Client: What stands out at this site is a phenylalanine on one of the target's helices, met by a cluster of phenylalanines from the binder. The target is a glycosyltransferase from Gammaproteobacteria: MLYVSICIPTKNRSNYVKETVESILNDDVDKSEYEIVISDNSDNSDTENYAKELIMMGYNIVYYKNPEKGFYNSIKVLTLANGLFLKLQNDYSKFRCGGFRRLVDVVKLEIDEQPQIFFRTDLLESGIKRRHHR

The starting design is a 70-residue minibinder: MLKYDDGFVFRKDIKDKKAFIDALYEAFKAIEKGSDGIDMEEFIKENGEKEFKKILIKLYEEIQKLVEKK

Structure prediction before any mutation:
């Protein structure tokens, strides 16, 4: 099951996107369990070419060259996602080692318990209790 | 400089409209100020909270249409 979509709006920061994505891939989570969605405002093809490389390696990548600029890119990226849970990810933020794996594990536990659940990922690394929105 | 993850995760199929819009707000709020193309606070400063709220409602409606197609 496709549990989580990591949604990355980006512009002209292919080096940062690569580091961010590598912090996800390095946790060796089953490729079928997540996707990475990239909505790209870049003026060059560097991020597009990286996304194509990842697709060729068998990862679930949704890439979109987005004509809508600025904050609207952050809006668009969420509409492209196919996972049950959505995470908006800065193109310069990375997971600590094991952080992405823990995120997926928590999502799998929450899927059957509460249908309207959301939580902060930074709290997972500190061991603080998950929050339920009311 | 790269930073460690500080994001927010939410379920795409939240049926309660208010709860979904609150989740969107928290997701955008969790994105740190100064990120290129992602700054909620900068958008609100330039366009106003009324316009921002309209965008969140439109996004909710669009995502719910996609969920209903599945």
């Amino acid at each position: 099951m496709l549990y989580v979509s990591i949604c990355i709006p980006t512009k002209n920061r292919s080096n940062y996107v690569k580091e961010t994505v590598e912090s996800i891939l390095n946790d060796d989570v089953d490729k079928s369990e997540y996707e990475i969605v990239i909505s790209d405002n870049s003026d060059n093809s560097d991020t597009e070419n990286y996304a194509k490389e990842l697709i060729m390696m068998g990862y679930n990548i949704v890439y979109y060259k987005n004509p809508e600029k600025g904050f609207y890119n952050s809006i668009k990226v969420l509409t492209l996602a196919n996972g049950l849970f959505l995470k908006l990810q800065n193109d310069y933020s990375k997971f600590r080692c094991g952080g992405f794996r823990r995120l997926v594990d928590v999502v799998k536990l929450e899927i059957d318990e509460q249908p309207q659940i959301f939580f902060r990922t930074d709290l997972l690394e500190s061991g603080i209790k998950r929050r339920h929105h009311r | 400089m790269l930073k460690y993850d500080d994001g927010f995760v939410f379920r795409k199929d939240i049926k309660d409209k208010k709860a979904f819009i609150d989740a969107l707000y928290e997701a955008f709020k969790a994105i740190e100020k100064g990120s290129d193309g992602i700054d909620m606070e900068e958008f609100i400063k330039e366009n106003g909270e009324k316009e921002f709220k309209k965008i969140l409602i439109k996004l909710y409606e669009e995502i719910q249409k996609l969920v209903e197609k599945k």

Consultant: That is target Phe71, touched by binder Phe28, Phe43 and Phe52. Elsewhere, the binder's strand pairs with the target backbone at Leu86 and Phe119, and its opening loop runs along target Tyr92 and Lys94. Every structure and binding effect here comes from computation, with nothing measured.

Client: Take the binder's opening loop. What do Leu2→Tyr and Tyr4→Asp do?

Consultant: Predicted binding is unchanged. Tyr2 keeps the leucine's packing and adds a hydrogen bond to target Glu19. Asp4 gives up contact with target Lys94 but forms a salt bridge with Arg96. A mutant that only ties is not kept, so the start remains the best design so far.

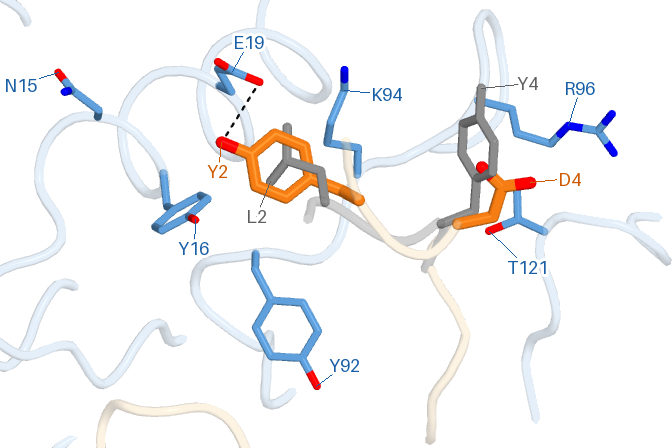
Leu2→Tyr and Tyr4→Asp near target Glu19, Tyr92 and Arg96, with old side chains gray, new ones orange and target residues blue. In every panel, a dashed line is a polar contact in that particular model; some don't hold up in repeat predictions, and the text doesn't count them.

Client: And Phe28→Leu with Glu32→Arg?

Consultant: The pair is predicted to be tolerated. In the first helix, Leu28 loses target Ser74 and Leu78 but still reaches Phe71, Ile75 and Leu88, so a smaller hydrophobic group seems sufficient. In the following loop, Arg32 stays against target Tyr92 and adds a backbone hydrogen bond to Asn90.

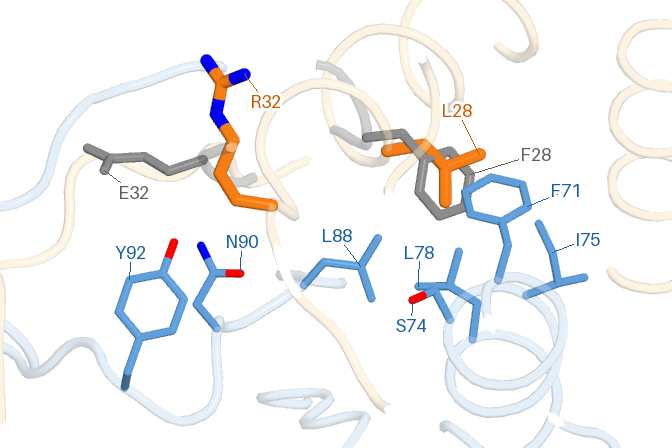
Phe28→Leu and Glu32→Arg with target Phe71, Ile75, Leu88 and Tyr92.

Client: What about Phe10→Tyr, Asp22→Gln and Ala27→Gln?

Consultant: That mutant is expected to be a much weaker binder, and its pose shifts. Phe10, in the strand, packed on target Leu86 and paired with its backbone; Tyr10 lies against Pro115 instead. In the first helix, Gln27 meets target Phe119, while position 22 makes no lasting contact either way. The hydroxyl may suit the leucine's surroundings poorly, but either glutamine could share the blame.

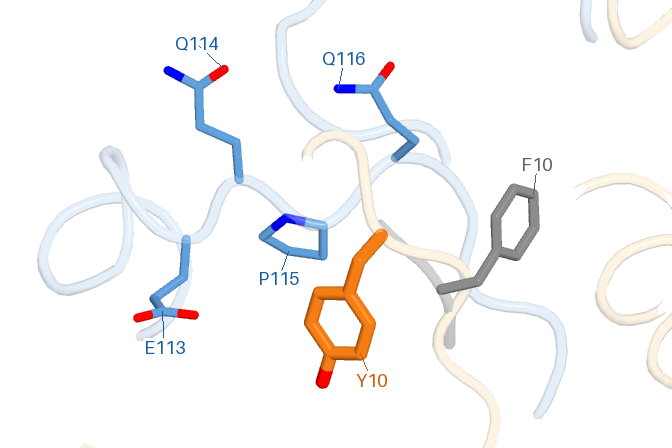
Phe10→Tyr near target Gln114 and Pro115, with the old binder overlaid on the new pose.

Client: How do Met1→Gln, Asp39→Glu and Glu62→Pro fare?

Consultant: Predicted affinity is lower. Position 1 stays peripheral, and the longer Glu39, in the second helix, gains target Gly70 and a hydrogen bond to the Phe71 backbone. Pro62, however, loses the glutamate's contact with target Thr79. Proline lacks the amide hydrogen a helix needs, so it plausibly disturbs the third helix.

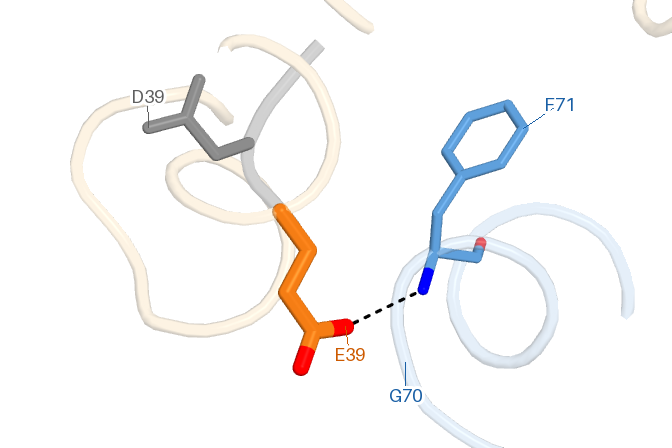
Asp39→Glu beside target Gly70 and Phe71, with the old binder overlaid on the new pose.

Client: Suppose we make Lys3→Leu and Ile14→Pro.

Consultant: The mutant is predicted to bind more weakly. Leu3 keeps its backbone pairing with target Lys94 but loses both pairing and packing with Tyr92. In the loop after the strand, Pro14 gives up the isoleucine's contact with target Gln116. Either edit could be responsible.

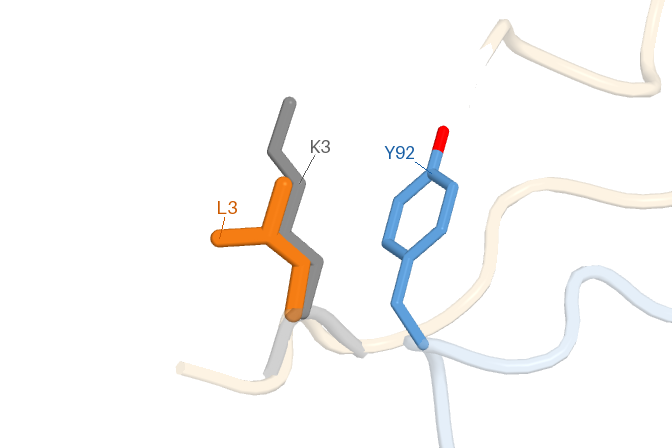
Lys3→Leu beside target Tyr92.

Client: What happens with Lys3→Arg, Phe8→Met and Ser35→Asp?

Consultant: Predicted affinity stays about level. Arg3 preserves the lysine's contacts. In the strand, flexible Met8 still covers target Phe118 and Phe119 and also reaches Arg120, so a ring appears optional there. Asp35, in the second helix, gains a salt bridge with target Arg13, without a net benefit for the mutant.

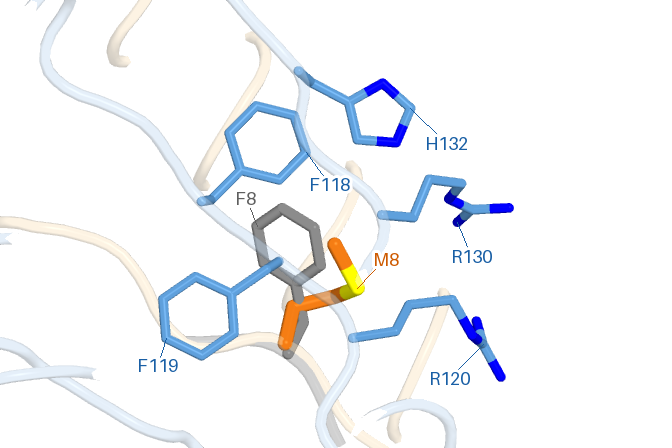
Phe8→Met with target Phe118, Phe119 and Arg120.

Client: And Val9→Arg, Asp13→Trp and Met40→Trp?

Consultant: They are predicted to be severely damaging, and no reliable pose emerges. Val9 sat among target Phe85, Lys87, Leu103 and Phe119, whereas loop residue 13 and helix residue 40 only grazed the target. A positive charge in that mostly greasy pocket, next to a lysine, is a likely cause, though the tryptophans cannot be cleared.

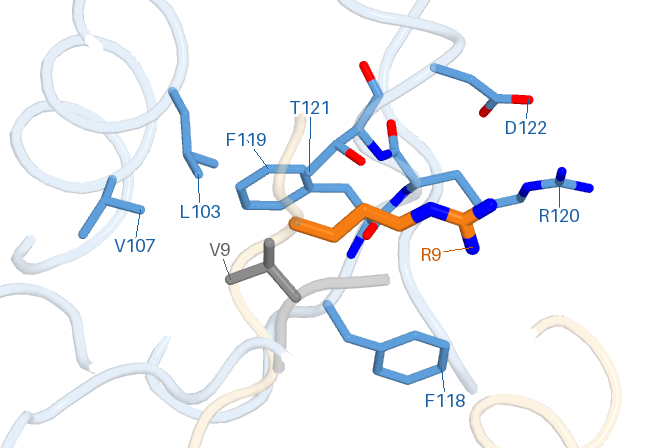
Val9→Arg near target Leu103, Val107 and Phe119, with the mutant overlaid on the earlier design's pose.

Client: What do you expect from Asp6→Asn and Ile38→Ser?

Consultant: No real change in predicted binding. Asp6, in the opening loop, only brushed target Arg120, Thr121 and Asp122; neutral Asn6 hydrogen-bonds to Arg120. In the second helix, Ser38 drops a faint contact with target Phe71. Neither original side chain seems to contribute much.

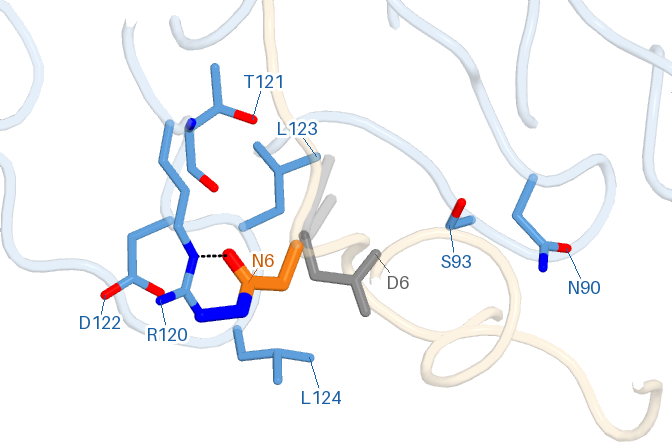
Asp6→Asn with target Arg120, Thr121 and Asp122.

Client: How about Asp5→Trp, Val9→Met and Lys12→Thr?

Consultant: These are predicted to be tolerated. Trp5 trades a salt bridge with target Lys87 and hydrogen bonds to Lys94 and Thr121 for packing on Lys87, Leu103, Val106 and Ile128. Met9 stays in the pocket, losing target Phe119 but reaching Val107. Thr12, just past the strand, loses target Ala81 and keeps the pairing with Leu84. New hydrophobic contact may offset the lost polar bonds.

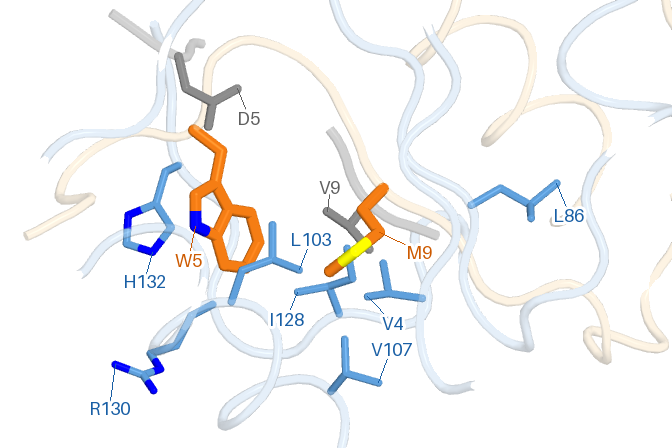
Val9→Met and Asp5→Trp with target Leu103, Val107 and Ile128.

Client: What if we make Leu2→Ala and Lys3→Ala?

Consultant: Predicted binding is essentially unchanged. Ala2 leaves target Tyr16, Glu19 and Tyr92 and touches Lys94, while Ala3 makes no lasting contact. The tip of this loop appears dispensable, which casts suspicion on Pro14 in the earlier Leu3 mutant.

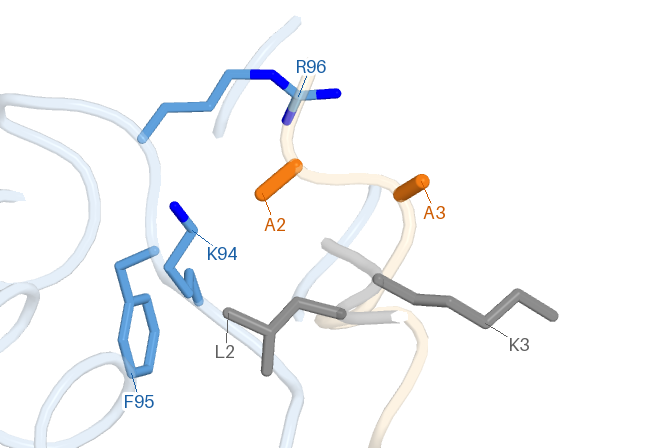
Leu2→Ala and Lys3→Ala near target Lys94, Phe95 and Arg96, with the old binder overlaid on the new pose.

Client: And Lys12→Arg with Ala27→Ser?

Consultant: This mutant is predicted to bind more tightly, and becomes the best design so far, so both edits carry forward. Arg12 retains target Leu84 and Leu86 and exchanges a hydrogen bond to the Ala81 backbone for bonds to those of Asn82 and Gly83. Ser27, like the alanine, only skims target Leu88. Arginine's several donors suit a loop's carbonyls, making it the likelier contributor, though it is not isolated.

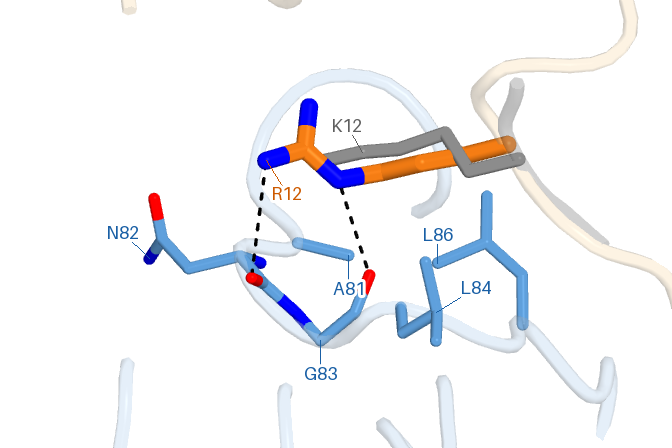
Lys12→Arg with target Ala81, Asn82, Gly83 and Leu84.

Client: From there, what do Phe28→Gln and Glu32→Pro do?

Consultant: Predicted binding is sharply reduced. Gln28 loses the whole patch around target Phe71, Ile75 and Leu88, and Pro32 loses the glutamate's hydrogen bonds to Asn90 and Tyr92. Since leucine was accepted at 28, that position probably needs hydrophobicity, although the proline may also distort its loop.

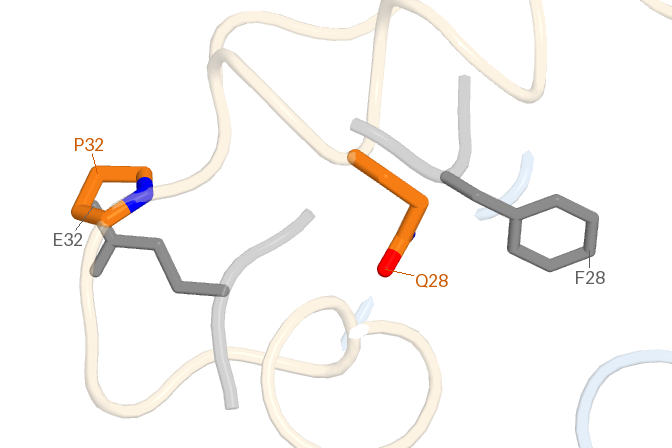
Phe28→Gln and Glu32→Pro, with the old binder overlaid on the new pose and no target residue near enough to draw.

Client: What about Val9→Phe, Leu24→Ala and Lys70→Gln?

Consultant: Predicted affinity is about the same. Phe9 keeps target Phe85, Lys87 and Leu103 and extends to Val107, Phe119 and Thr121. Ala24, in the first helix, drops a marginal contact with target Leu78, and the terminal Gln70 still just brushes Asn82. The pocket seems to accept hydrophobic groups of several sizes.

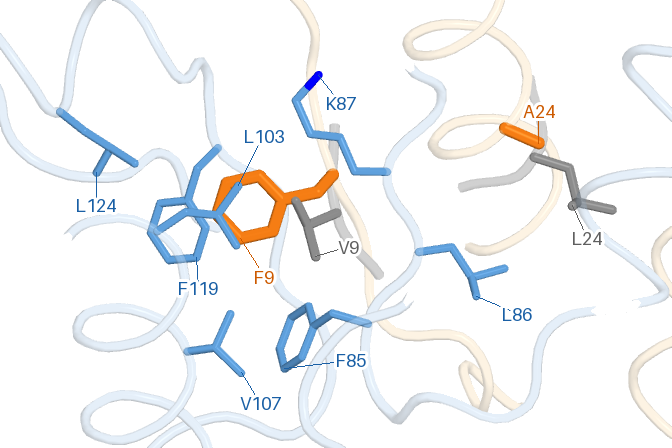
Val9→Phe and Leu24→Ala, with target Phe85, Leu103, Val107 and Phe119.

Client: And Ile31→Arg with Met40→Leu?

Consultant: Expect a weaker binder. Loop residue Ile31 packed against target Pro9, Leu88 and Asn90; Arg31 hydrogen-bonds to Ser74 and Asn90 but leaves the two nonpolar residues. Leu40 also pulls back from target Phe71, which the methionine now contacts. The polar bonds apparently fail to repay the lost hydrophobic cover.

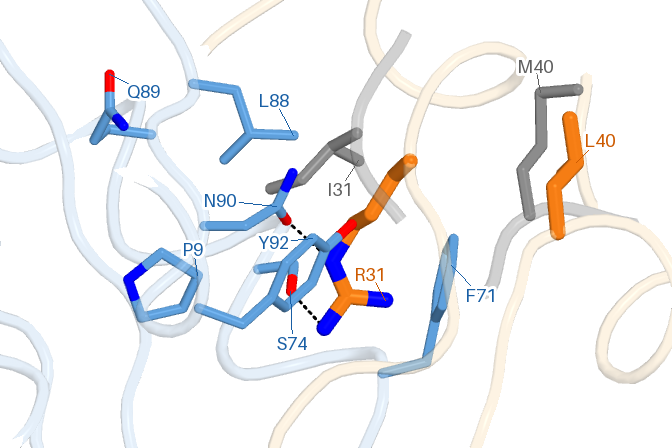
Ile31→Arg and Met40→Leu with target Phe71, Ser74, Leu88 and Asn90.

Client: How do Tyr4→Trp, Glu32→Arg and Ser35→Trp compare?

Consultant: They leave predicted binding unchanged. Trp4 lies on target Lys94, Phe95 and Arg96 just as the tyrosine did. Arg32 keeps the backbone bond to target Asn90 but loses the bond to Tyr92, and Trp35 only grazes Arg13. The larger rings find no new partners.

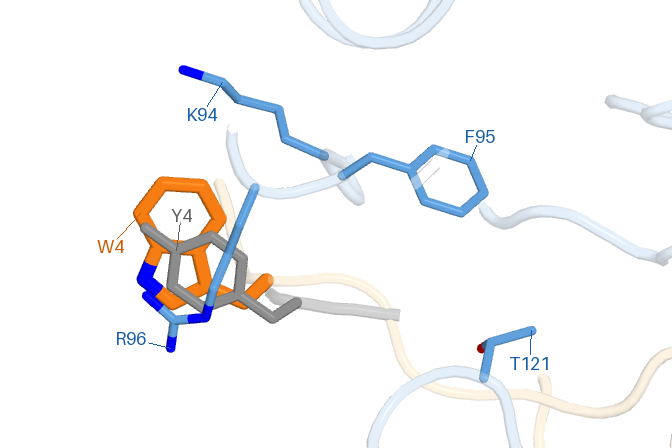
Tyr4→Trp with target Lys94, Phe95 and Arg96.

Client: What of Lys3→Ser, Leu24→Phe and Glu62→Gln?

Consultant: Predicted affinity is much lower. Ser3 keeps its backbone pairing but stops packing on target Tyr92, Phe24 gains Leu78, and Gln62 loosens from Thr79. These small shifts do not explain so large a drop. With alanine accepted at 3, crowding by Phe24 or losing Glu62 seems more likely.

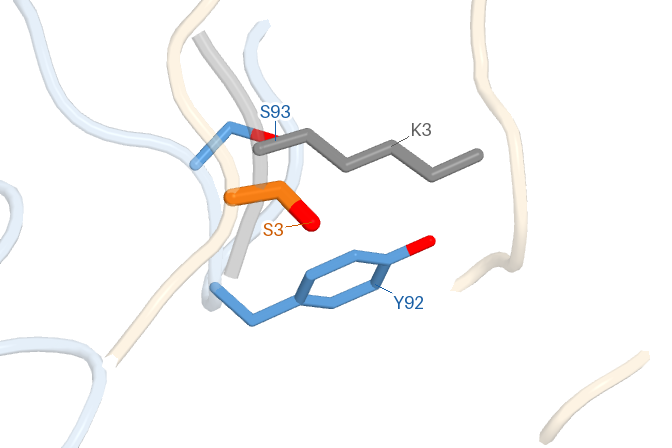
Lys3→Ser with target Tyr92 and Ser93.

Client: And Arg11→Trp with Ser35→Asp?

Consultant: The pair is predicted to be very damaging, and the pose moves. At the strand's end, Arg11 packed on target Leu84, Phe85 and Pro115 and hydrogen-bonded to the backbones of Ile111 and Pro115. Trp11 keeps only faint contacts, and Asp35 hardly reaches target Arg13. Asp35 was tolerated in an earlier mutant, so I suspect the rigid tryptophan cannot replace arginine's reach and hydrogen bonding.

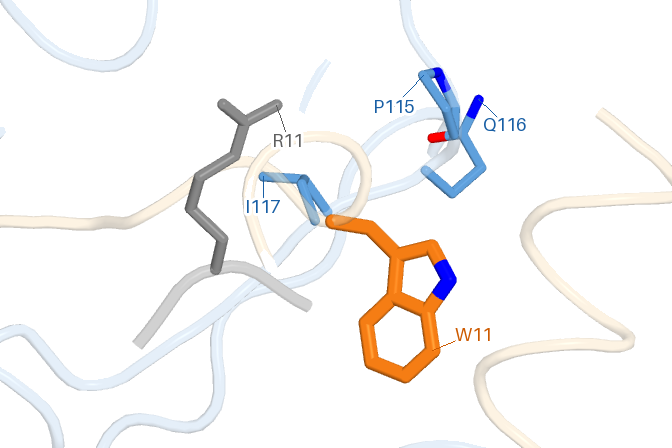
Arg11→Trp near target Pro115, Gln116 and Ile117, with the old binder overlaid on the new pose.

Client: What comes of Met1→Gln, Glu62→Met and Leu66→Val?

Consultant: The mutant is predicted to bind more weakly. Gln1 loses glancing contacts with target Tyr16 and Tyr92. In the third helix, Met62 still touches target Thr79, but the shorter Val66 no longer does. Every mutant replacing Glu62 has a worse prediction, though always with other edits present.

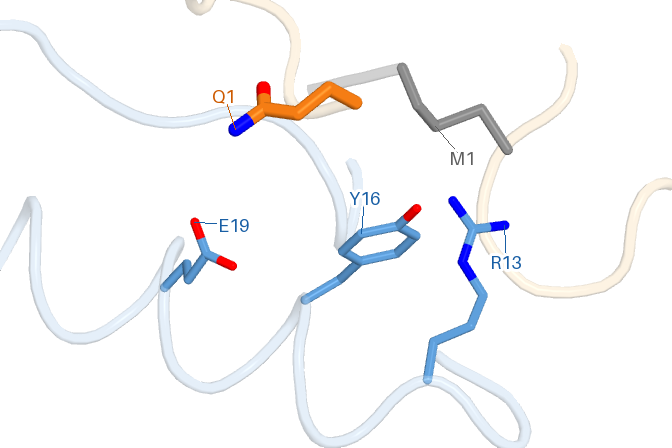
Met1→Gln near target Arg13, Tyr16 and Glu19.

Client: And Asp6→Ala, Phe20→Ala and Asp36→Ala?

Consultant: Predicted binding is improved, so all three carry forward. In the best design so far, Asp6 formed a salt bridge with target Arg120 but sat close to the like-charged Asp122. Ala6 gives up the bridge and packs on Asp122, while binder Gly7 regains its pairing with target Thr121. Position 20, in the first helix, has no lasting contact either way, and Ala36, in the second, loses target Lys11. Relieved repulsion may help, but Asn6 also removed that charge, in an earlier mutant with no gain, so the cause is uncertain.

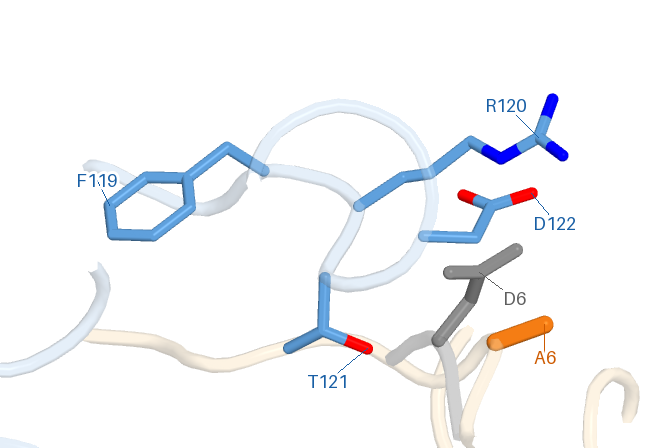
Asp6→Ala with target Arg120, Thr121 and Asp122.

Client: Which design comes out best overall?

Consultant: That one, combining Asp6→Ala, Lys12→Arg, Phe20→Ala, Ala27→Ser and Asp36→Ala. It is expected to be a much stronger binder than the start, with a confidently modelled interface: MLKYDAGFVFRRDIKDKKAAIDALYESFKAIEKGSAGIDMEEFIKENGEKEFKKILIKLYEEIQKLVEKK

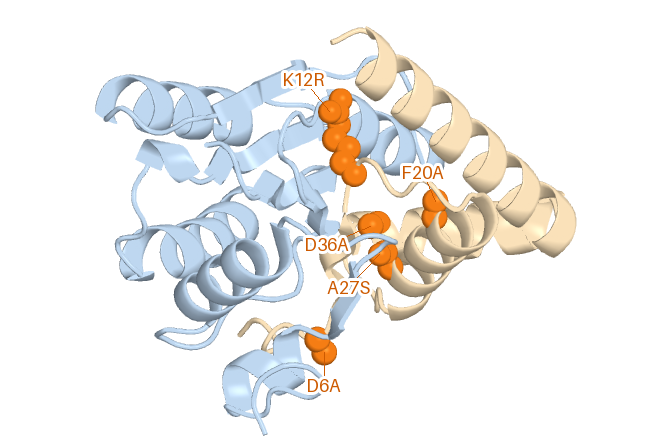
The final complex, target pale blue and binder pale orange, with side chains that differ from the start as orange spheres.

Client: So what does this target want from a binder?

Consultant: The predictions favor a strand paired with the target backbone at Leu86, Ile117 and Phe119. On the binder, they favor phenylalanine or methionine at 8, a hydrophobic residue at 9 and phenylalanine at 10, then arginines at 11 and 12 to reach target backbone carbonyls. They also favor hydrophobic cover over target Phe71, Ile75 and Leu88, from binder positions 28, 31, 40, 43, 52 and 55, with Glu62 and Leu66 retained beside target Thr79. Binder positions 2 to 4 look permissive, and alanine is part of the best combination at 6, 20 and 36.

Because the edits come in groups, the warnings are inferences. The predictions argue against charged or polar groups at binder positions 9, 28 and 31, tyrosine at 10, tryptophan at 11, phenylalanine at 24, and proline at 14, 32 or 62.